# Designing a nanobody against a tick histamine-binding protein

A tryptophan on a beta strand is the landmark of this site on female-specific histamine-binding protein 1 from Rhipicephalus appendiculatus. The site also offers a methionine, several tyrosines and an acidic stretch where a helix gives way to a loop.

Target sequence: DKPVWADEAANGEHQDAWKHLQKLVEENYDLIKATYKNDPVWGNDFTCVGTAAQNLNEDEKNVEAWFMFMNNADTVYQHTFEKATPDKMYGYNKENAITYQTEDGQVLTDVLAFSDDNCYVIYALGPDGSGAGYELWATDYTDVPASCLEKFNEYAAGLPVRDVYTSDCLPE

Starting nanobody (VHH): EVQLVESGGGLVQPGGSLRLSCAASGFTLSLNIYIGWVRRAPGKGEELVARIRPKDGTTYYADSVKGRFTISADISKNTAYLQMNSLRVEDTAVYYCARMMSYANSVSAVNIWGQGTLVTVSS

Predicted complex (target, then binder):
Amino acid sequence: DKPVWADEAANGEHQDAWKHLQKLVEENYDLIKATYKNDPVWGNDFTCVGTAAQNLNEDEKNVEAWFMFMNNADTVYQHTFEKATPDKMYGYNKENAITYQTEDGQVLTDVLAFSDDNCYVIYALGPDGSGAGYELWATDYTDVPASCLEKFNEYAAGLPVRDVYTSDCLPE
Amino acid sequence: EVQLVESGGGLVQPGGSLRLSCAASGFTLSLNIYIGWVRRAPGKGEELVARIRPKDGTTYYADSVKGRFTISADISKNTAYLQMNSLRVEDTAVYYCARMMSYANSVSAVNIWGQGTLVTVSS
């Protein structure tokens, strides 16, 4: 049941959740591709999802994550602020996951499957702990690093893949 | 820690000019970020007056300032600027430097705010 990439000795240097959260404070990331359509926070048929973080607290090891998104419920961008804390999954000694406290009181966990300087791959868990799917994130949707794209394609093999952030997301 | 520090505000007569500066720390302007200037006039809401993506130079200007204000960035100094020419009394406001996401040319895309600098244009 454990994903093949959940091997700390082999992959742990690309799965440091706290370092990842600190990178979100430094620059914006866009959700390039996903293998699922419906999210408990972003809603149904979500598109144009982006994230950043602020209010980094070194002592408590948390950040305030900001998500901006569109879905089929509204014609304007929506946003949410979620407290993000590093966490451990799959028996890791180091933190390889992020736990979010949502505005409506849910606790959701994303596992960092792979990360690189300008991109990362997330395995998103649903509210009941069942896997929702994979996400590919990058700082530039027009120039996605091959490292993350290759890992995303490998880990998401056999799952439906859709583009989430495209040029249609940019303002006129 | 990520910070934006504004400077250059002050009192100026109508028709005058000011140049605002926004020094960034905790991140570099060469990254995938947008920097904007948002103003809040007394008794009014927030207005995004200009935005730049320093990495590629892409800009946006509100109609109210187009042709009079110029946003720019100097990546080597990690600083963004707003050159304000032909100032009018209605330009009186607190001006905030802001780090923004790409999704909209509006205040809704701001995720990090500076402390603000006061610009007063007196008739």

All structures and effects of edits are inferred from computer predictions, not measured. Numbering runs sequentially along each chain, with no antibody scheme. Each step edits the reference, the best design so far.

At the start, the binder's CDR1 lies against target E26, E27 and N28. In CDR3, M101 and N111 rest on the tryptophan, target W66.

## The CDR3 contact with target D30

Step 1 is Y103->R. The tyrosine hydrogen-bonds to target D30 and the backbone of V49 and G50, and lies against M68, Y77 and Y165. Predicted binding is essentially unchanged, so the reference stays. Arginine forms a salt bridge with target D30, bonds to the C48 and V49 backbone and keeps the methionine and tyrosine contacts, apparently an even trade.

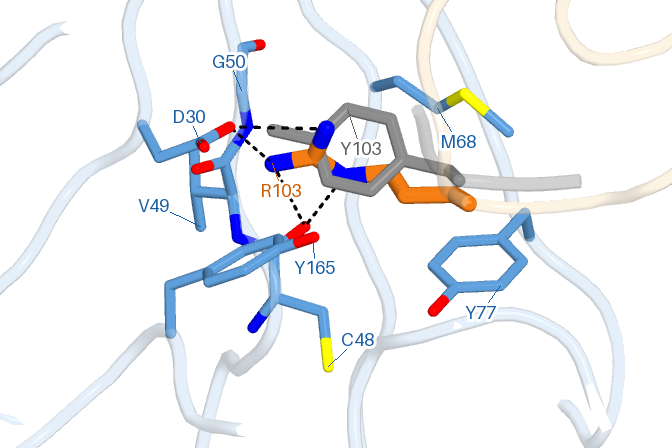
Y103->R near target D30, M68, Y77 and Y165, with the old side chain gray, the new one orange and target residues blue. Each close-up shows one of several predicted models, with close polar atoms joined by dashes; the discussion ignores those that don't recur across predictions.

## Around target E26, E27 and D140

Step 2 makes I33->H + R99->N. Binder I33 touches target E27, while R99 hydrogen-bonds to the backbone of target V25 and E26. Predicted affinity is far lower, and the pair is dropped. The binder cannot be placed reliably. Asparagine may be too short to replace arginine's bonds, but either edit could be responsible.

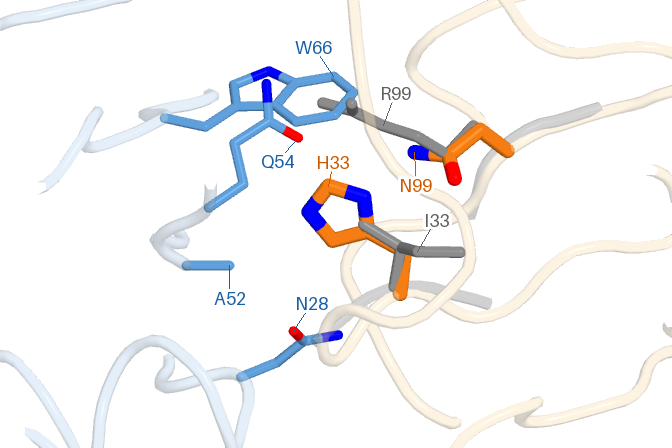
I33->H + R99->N, with the old binder laid onto the new pose, near target N28, A52, Q54 and W66.

Step 3, K55->N, replaces a CDR2 lysine that only grazes target D140. Computed binding goes down sharply, and lysine stays. The new pose is uncertain. Lost attraction to the acidic target is a possible cause, though so faint a contact explains little.

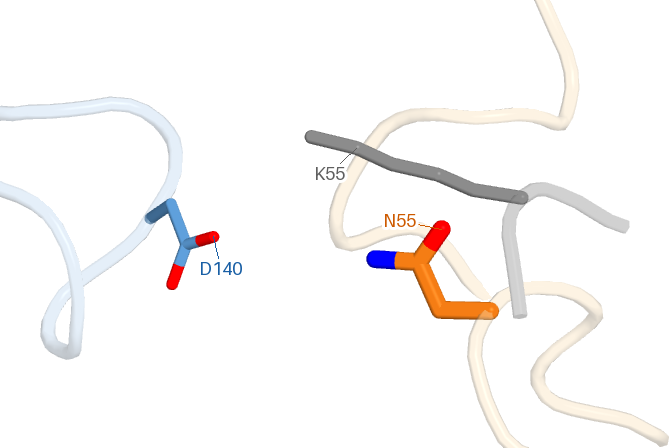
K55->N beside target D140.

In step 4, G26->Y changes a binder glycine with marginal contact to target E26. Predicted binding is reduced, and the edit is discarded. No dependable pose emerges; perhaps CDR1 needs glycine's backbone freedom here.

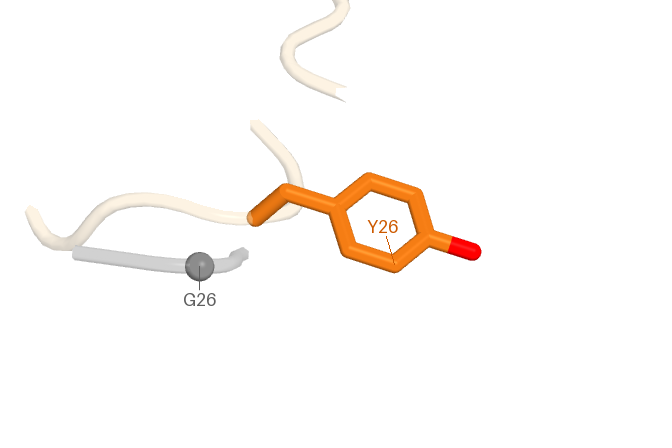
G26->Y, with no target residue close enough to draw.

## CDR3 across target W66 and M68

Step 5 combines Y103->R + N111->Y. Binder Y103 bonds to target D30 as before, and N111 leans on target W66. Predicted affinity increases greatly, and this design becomes the reference. R103 again pairs with target D30. Y111 keeps the tryptophan contact, reaches target A52 and hydrogen-bonds to target N28, while binder A109 settles against target M68. Since Y103->R alone was neutral, the gain probably comes from adding Y111, whose ring can cover more of the strand surface.

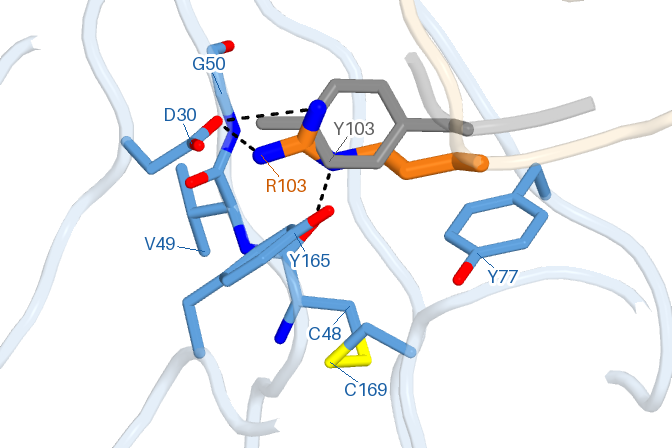
Y103->R among target D30, C48, V49, Y77 and Y165.

Step 6 tries F27->Y + A109->F. Binder F27 rests on target E26, and A109 on target M68. By the model, the variant is far less likely to bind, and it is set aside. F109 also reaches target Y77, but binder Y27 hardly meets target E26, and binder L31, I33 and R99 lose contacts along target V25 to E27. Added bulk may lever this edge away, although the edits are not separated.

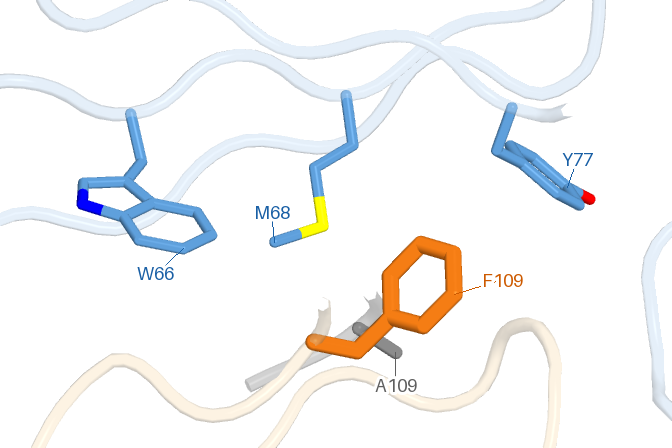
A109->F beside target W66, M68 and Y77.

Step 7 is R103->V + A104->M. The arginine holds the salt bridge to target D30, and the alanine brushes target M68, Y77 and P171. Computed binding holds about level, leaving the reference in place. Both new side chains lie against target M68 and Y77, and the valine also touches Y165. Nonpolar contact may compensate for the lost polar bonds.

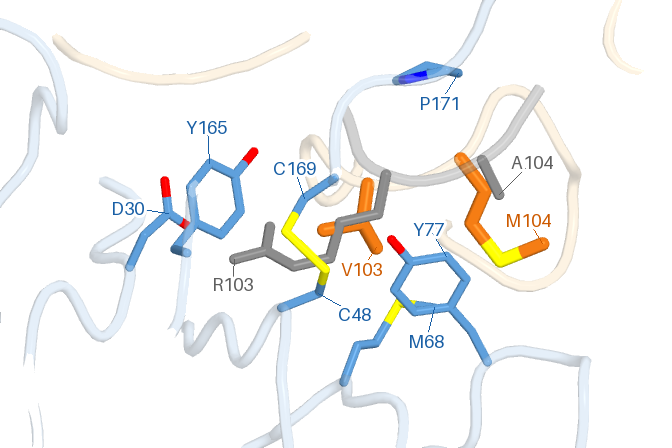
R103->V + A104->M near target D30, M68, Y77 and Y165.

Step 8 makes A109->M alone, at the alanine touching target M68. Predicted affinity decreases steeply, so alanine remains. Methionine touches the same residue, but binder M100 loses its backbone bond to target N28, and binder M101 and I112 leave target M68 and Q54, respectively. A large side chain at 109 probably displaces CDR3, which would also fit step 6.

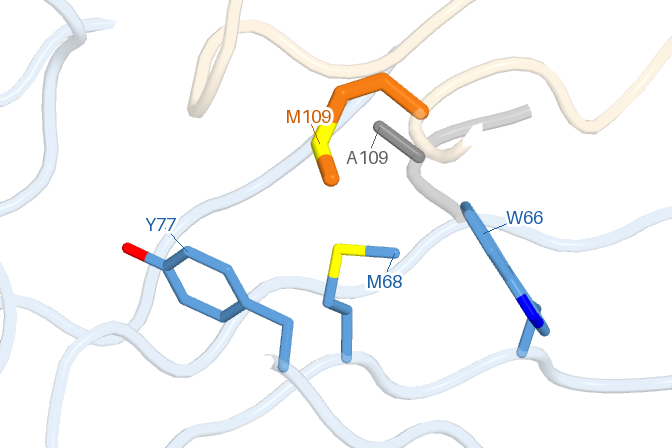
A109->M beside target W66, M68 and Y77.

## CDR1 along target E26 to N28

Step 9, L31->N, changes a leucine lying against target E26 and E27. Predicted binding is improved, and the edit is carried forward. Asparagine keeps both contacts and bonds to the target E26 backbone, while binder N32 trades a bond to target T139 for one to E27. A smaller, polar residue plausibly suits these glutamates better.

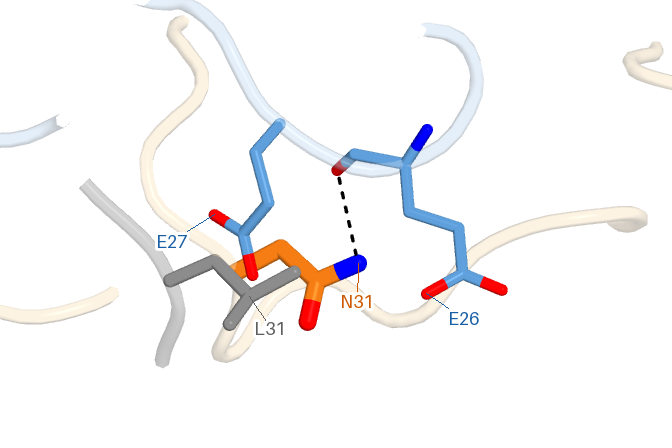
L31->N beside target E26 and E27.

Step 10 makes N31->G, removing the side chain that bonds to target E26. Predicted affinity is higher, and G31 enters the reference. Glycine scarcely touches target E27, but binder N32 exchanges its added E27 bond for bonds to the backbone of target N28 and T139. Binder M101 also meets target N28. Less bulk or more flexibility at 31 may let the neighbouring residue seat better.

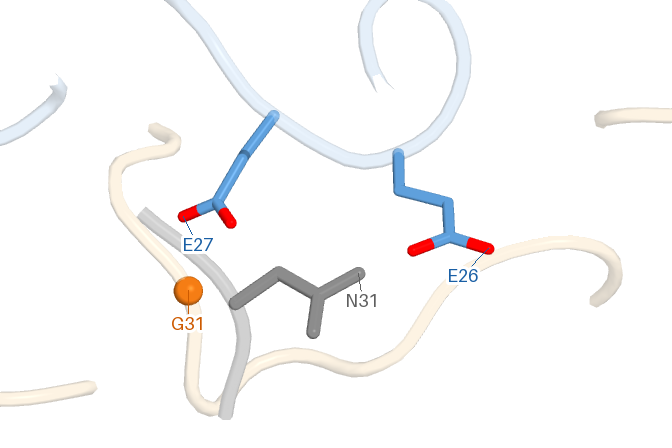
N31->G beside target E26 and E27.

## The strand face and its flanking loops

Step 11 pairs A104->L + Y111->F. The alanine skims target M68 and P171; the tyrosine bonds to target N28 and covers A52 and W66. Predicted affinity is about the same, and neither edit is kept. L104 reaches target Y77 and L170, while F111 loses the hydrogen bond and lies along target A52, A53, Q54 and W66. The hydroxyl may be dispensable, unless the leucine offsets its loss.

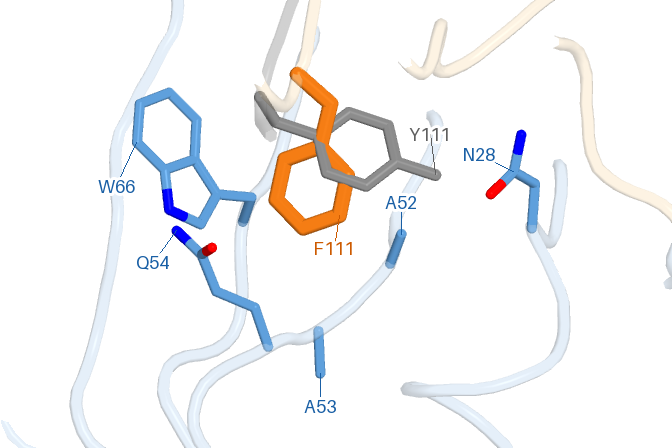
Y111->F among target N28, A52, Q54 and W66.

Step 12 is I33->V + S106->D. Binder I33 touches target E27, and S106 has no lasting target contact. Computed binding goes up, and both edits join the reference. Valine still touches target E27 and the aspartate finds no steady partner, so the contacts do not explain the gain.

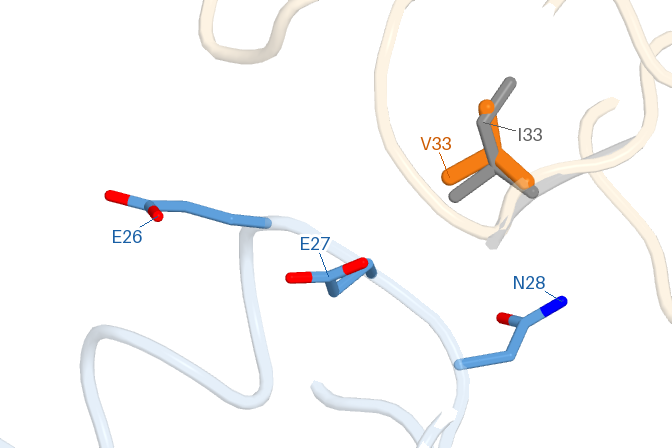
I33->V near target E26, E27 and N28.

Step 13 makes R53->Q + R103->L. Binder R53 grazes target T139, and R103 pairs with target D30. Predicted binding is practically unchanged, and the reference stands. Q53 has no stable target contact. L103 lies against target C48, M68, Y77 and Y165, and binder S102 gains a bond to that last tyrosine. As in step 7, the salt bridge appears replaceable.

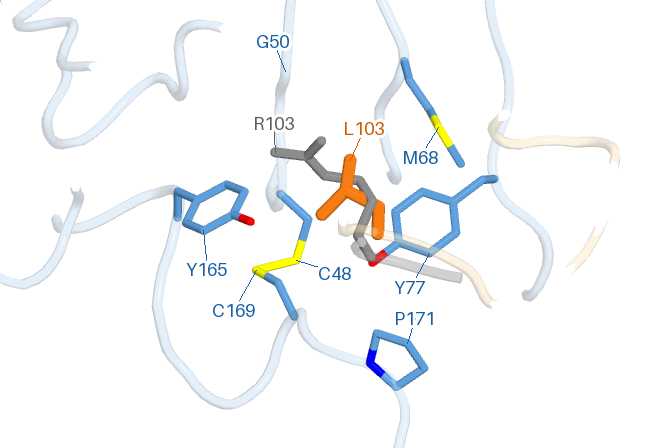
R103->L among target C48, M68, Y77 and Y165.

Step 14 tries G31->N + Y111->F. The glycine lightly meets target E27, while the tyrosine contacts target N28, A52 and W66. Predicted affinity is lower, and the pair is rejected. N31 regains its bond to the target E26 backbone, and F111 touches target A52, W66 and F81, but binder V33 and M101 lose target E27 and M68, respectively. Steps 10 and 11 point toward position 31 as the cause without isolating it here.

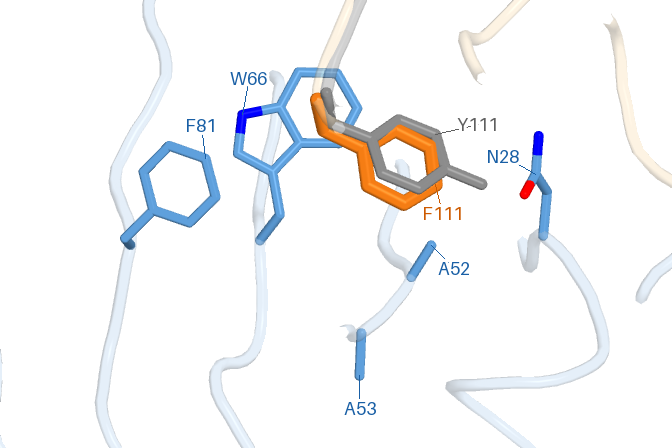
Y111->F among target N28, A52, W66 and F81.

Step 15 is R99->W + S102->Y. The arginine bonds to the target V25 backbone, and the serine sits at the fringe of target Y165, L170 and P171. Computed binding goes down a long way, and the reference is retained. The pose shifts: W99 meets target Q54, and Y102 bonds to target D30 and contacts W66 and M68. Binder N32 loses its bonds to target E27 and N28, a loss the new aromatic contacts seemingly cannot repay.

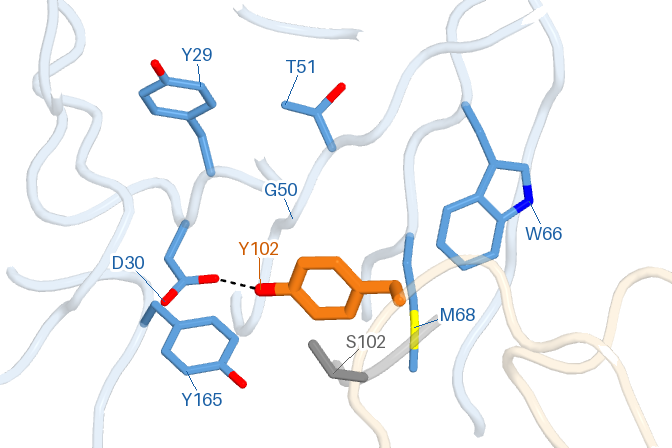
S102->Y, with the old binder laid onto the new pose, near target D30, W66, M68 and Y165.

Step 16 makes G31->L + V33->K. Both old residues touch target E27, the glycine only faintly. The result is much less likely to bind, by the model, and is not kept. Both new side chains contact target E26 and E27, and the lysine bonds to the E26 backbone, yet binder N32 again loses its bonds to target E27 and N28. Larger neighbours probably crowd it out of position, even though lysine's charge suits this region.

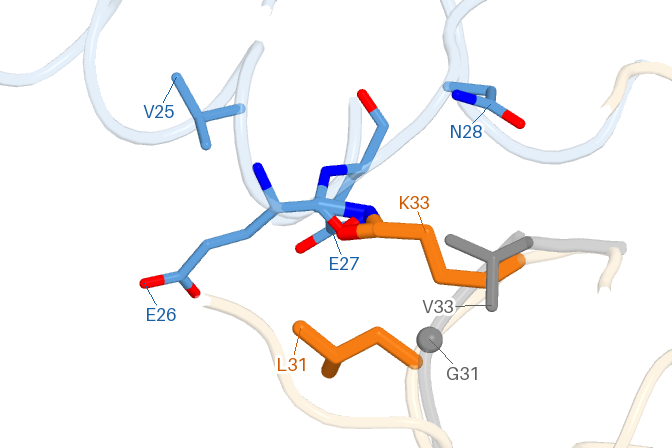
G31->L + V33->K beside target V25, E26, E27 and N28.

Step 17 combines R53->Y + Y111->L. The arginine just reaches target T139, and the tyrosine spans target N28, A52 and W66. Predicted affinity hardly moves, so the reference stays. Y53 finds no steady partner, L111 rests on target Q54 and W66, and binder R99 gains a bond to target N28. An aliphatic side chain can apparently cover the tryptophan too, perhaps helped by that new bond.

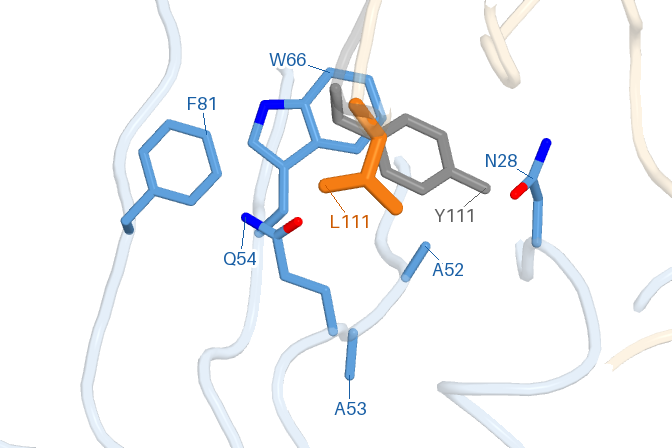
Y111->L among target N28, A52, Q54 and W66.

## The whole interface

The best design is the reference from step 12, carrying L31->G + I33->V + Y103->R + S106->D + N111->Y. Its predicted affinity is far higher than that of the start, and its interface is modelled with confidence.

Final sequence: EVQLVESGGGLVQPGGSLRLSCAASGFTLSGNVYIGWVRRAPGKGEELVARIRPKDGTTYYADSVKGRFTISADISKNTAYLQMNSLRVEDTAVYYCARMMSRANDVSAVYIWGQGTLVTVSS

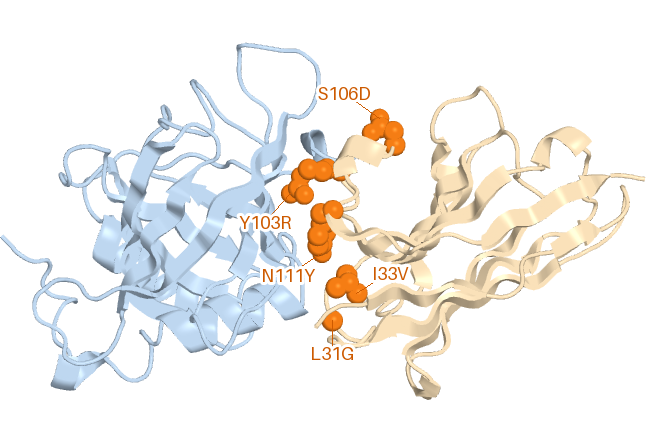
The final complex, with the target pale blue, the binder pale orange and side chains that differ from the start as orange spheres.

The predictions favor a binder that hydrogen-bonds to the target's V25 to N28 stretch through its own N32, R99 and M100 backbone. Binder N32 does best with small neighbours: glycine at 31 and valine at 33, the latter tested only together with D106.

Over target W66, they favor binder M101 alongside a sizeable hydrophobic residue at 111, where tyrosine also bonds to target N28. Binder position 103 is permissive: tyrosine, arginine and, in paired edits, valine and leucine all maintain contact with target M68, Y77 and Y165.

The predictions also favor keeping binder G26, K55 and probably R99, which was replaced only in pairs. Above all, they argue against bulk at binder 109 or around N32, where added contacts come with the loss of backbone hydrogen bonds.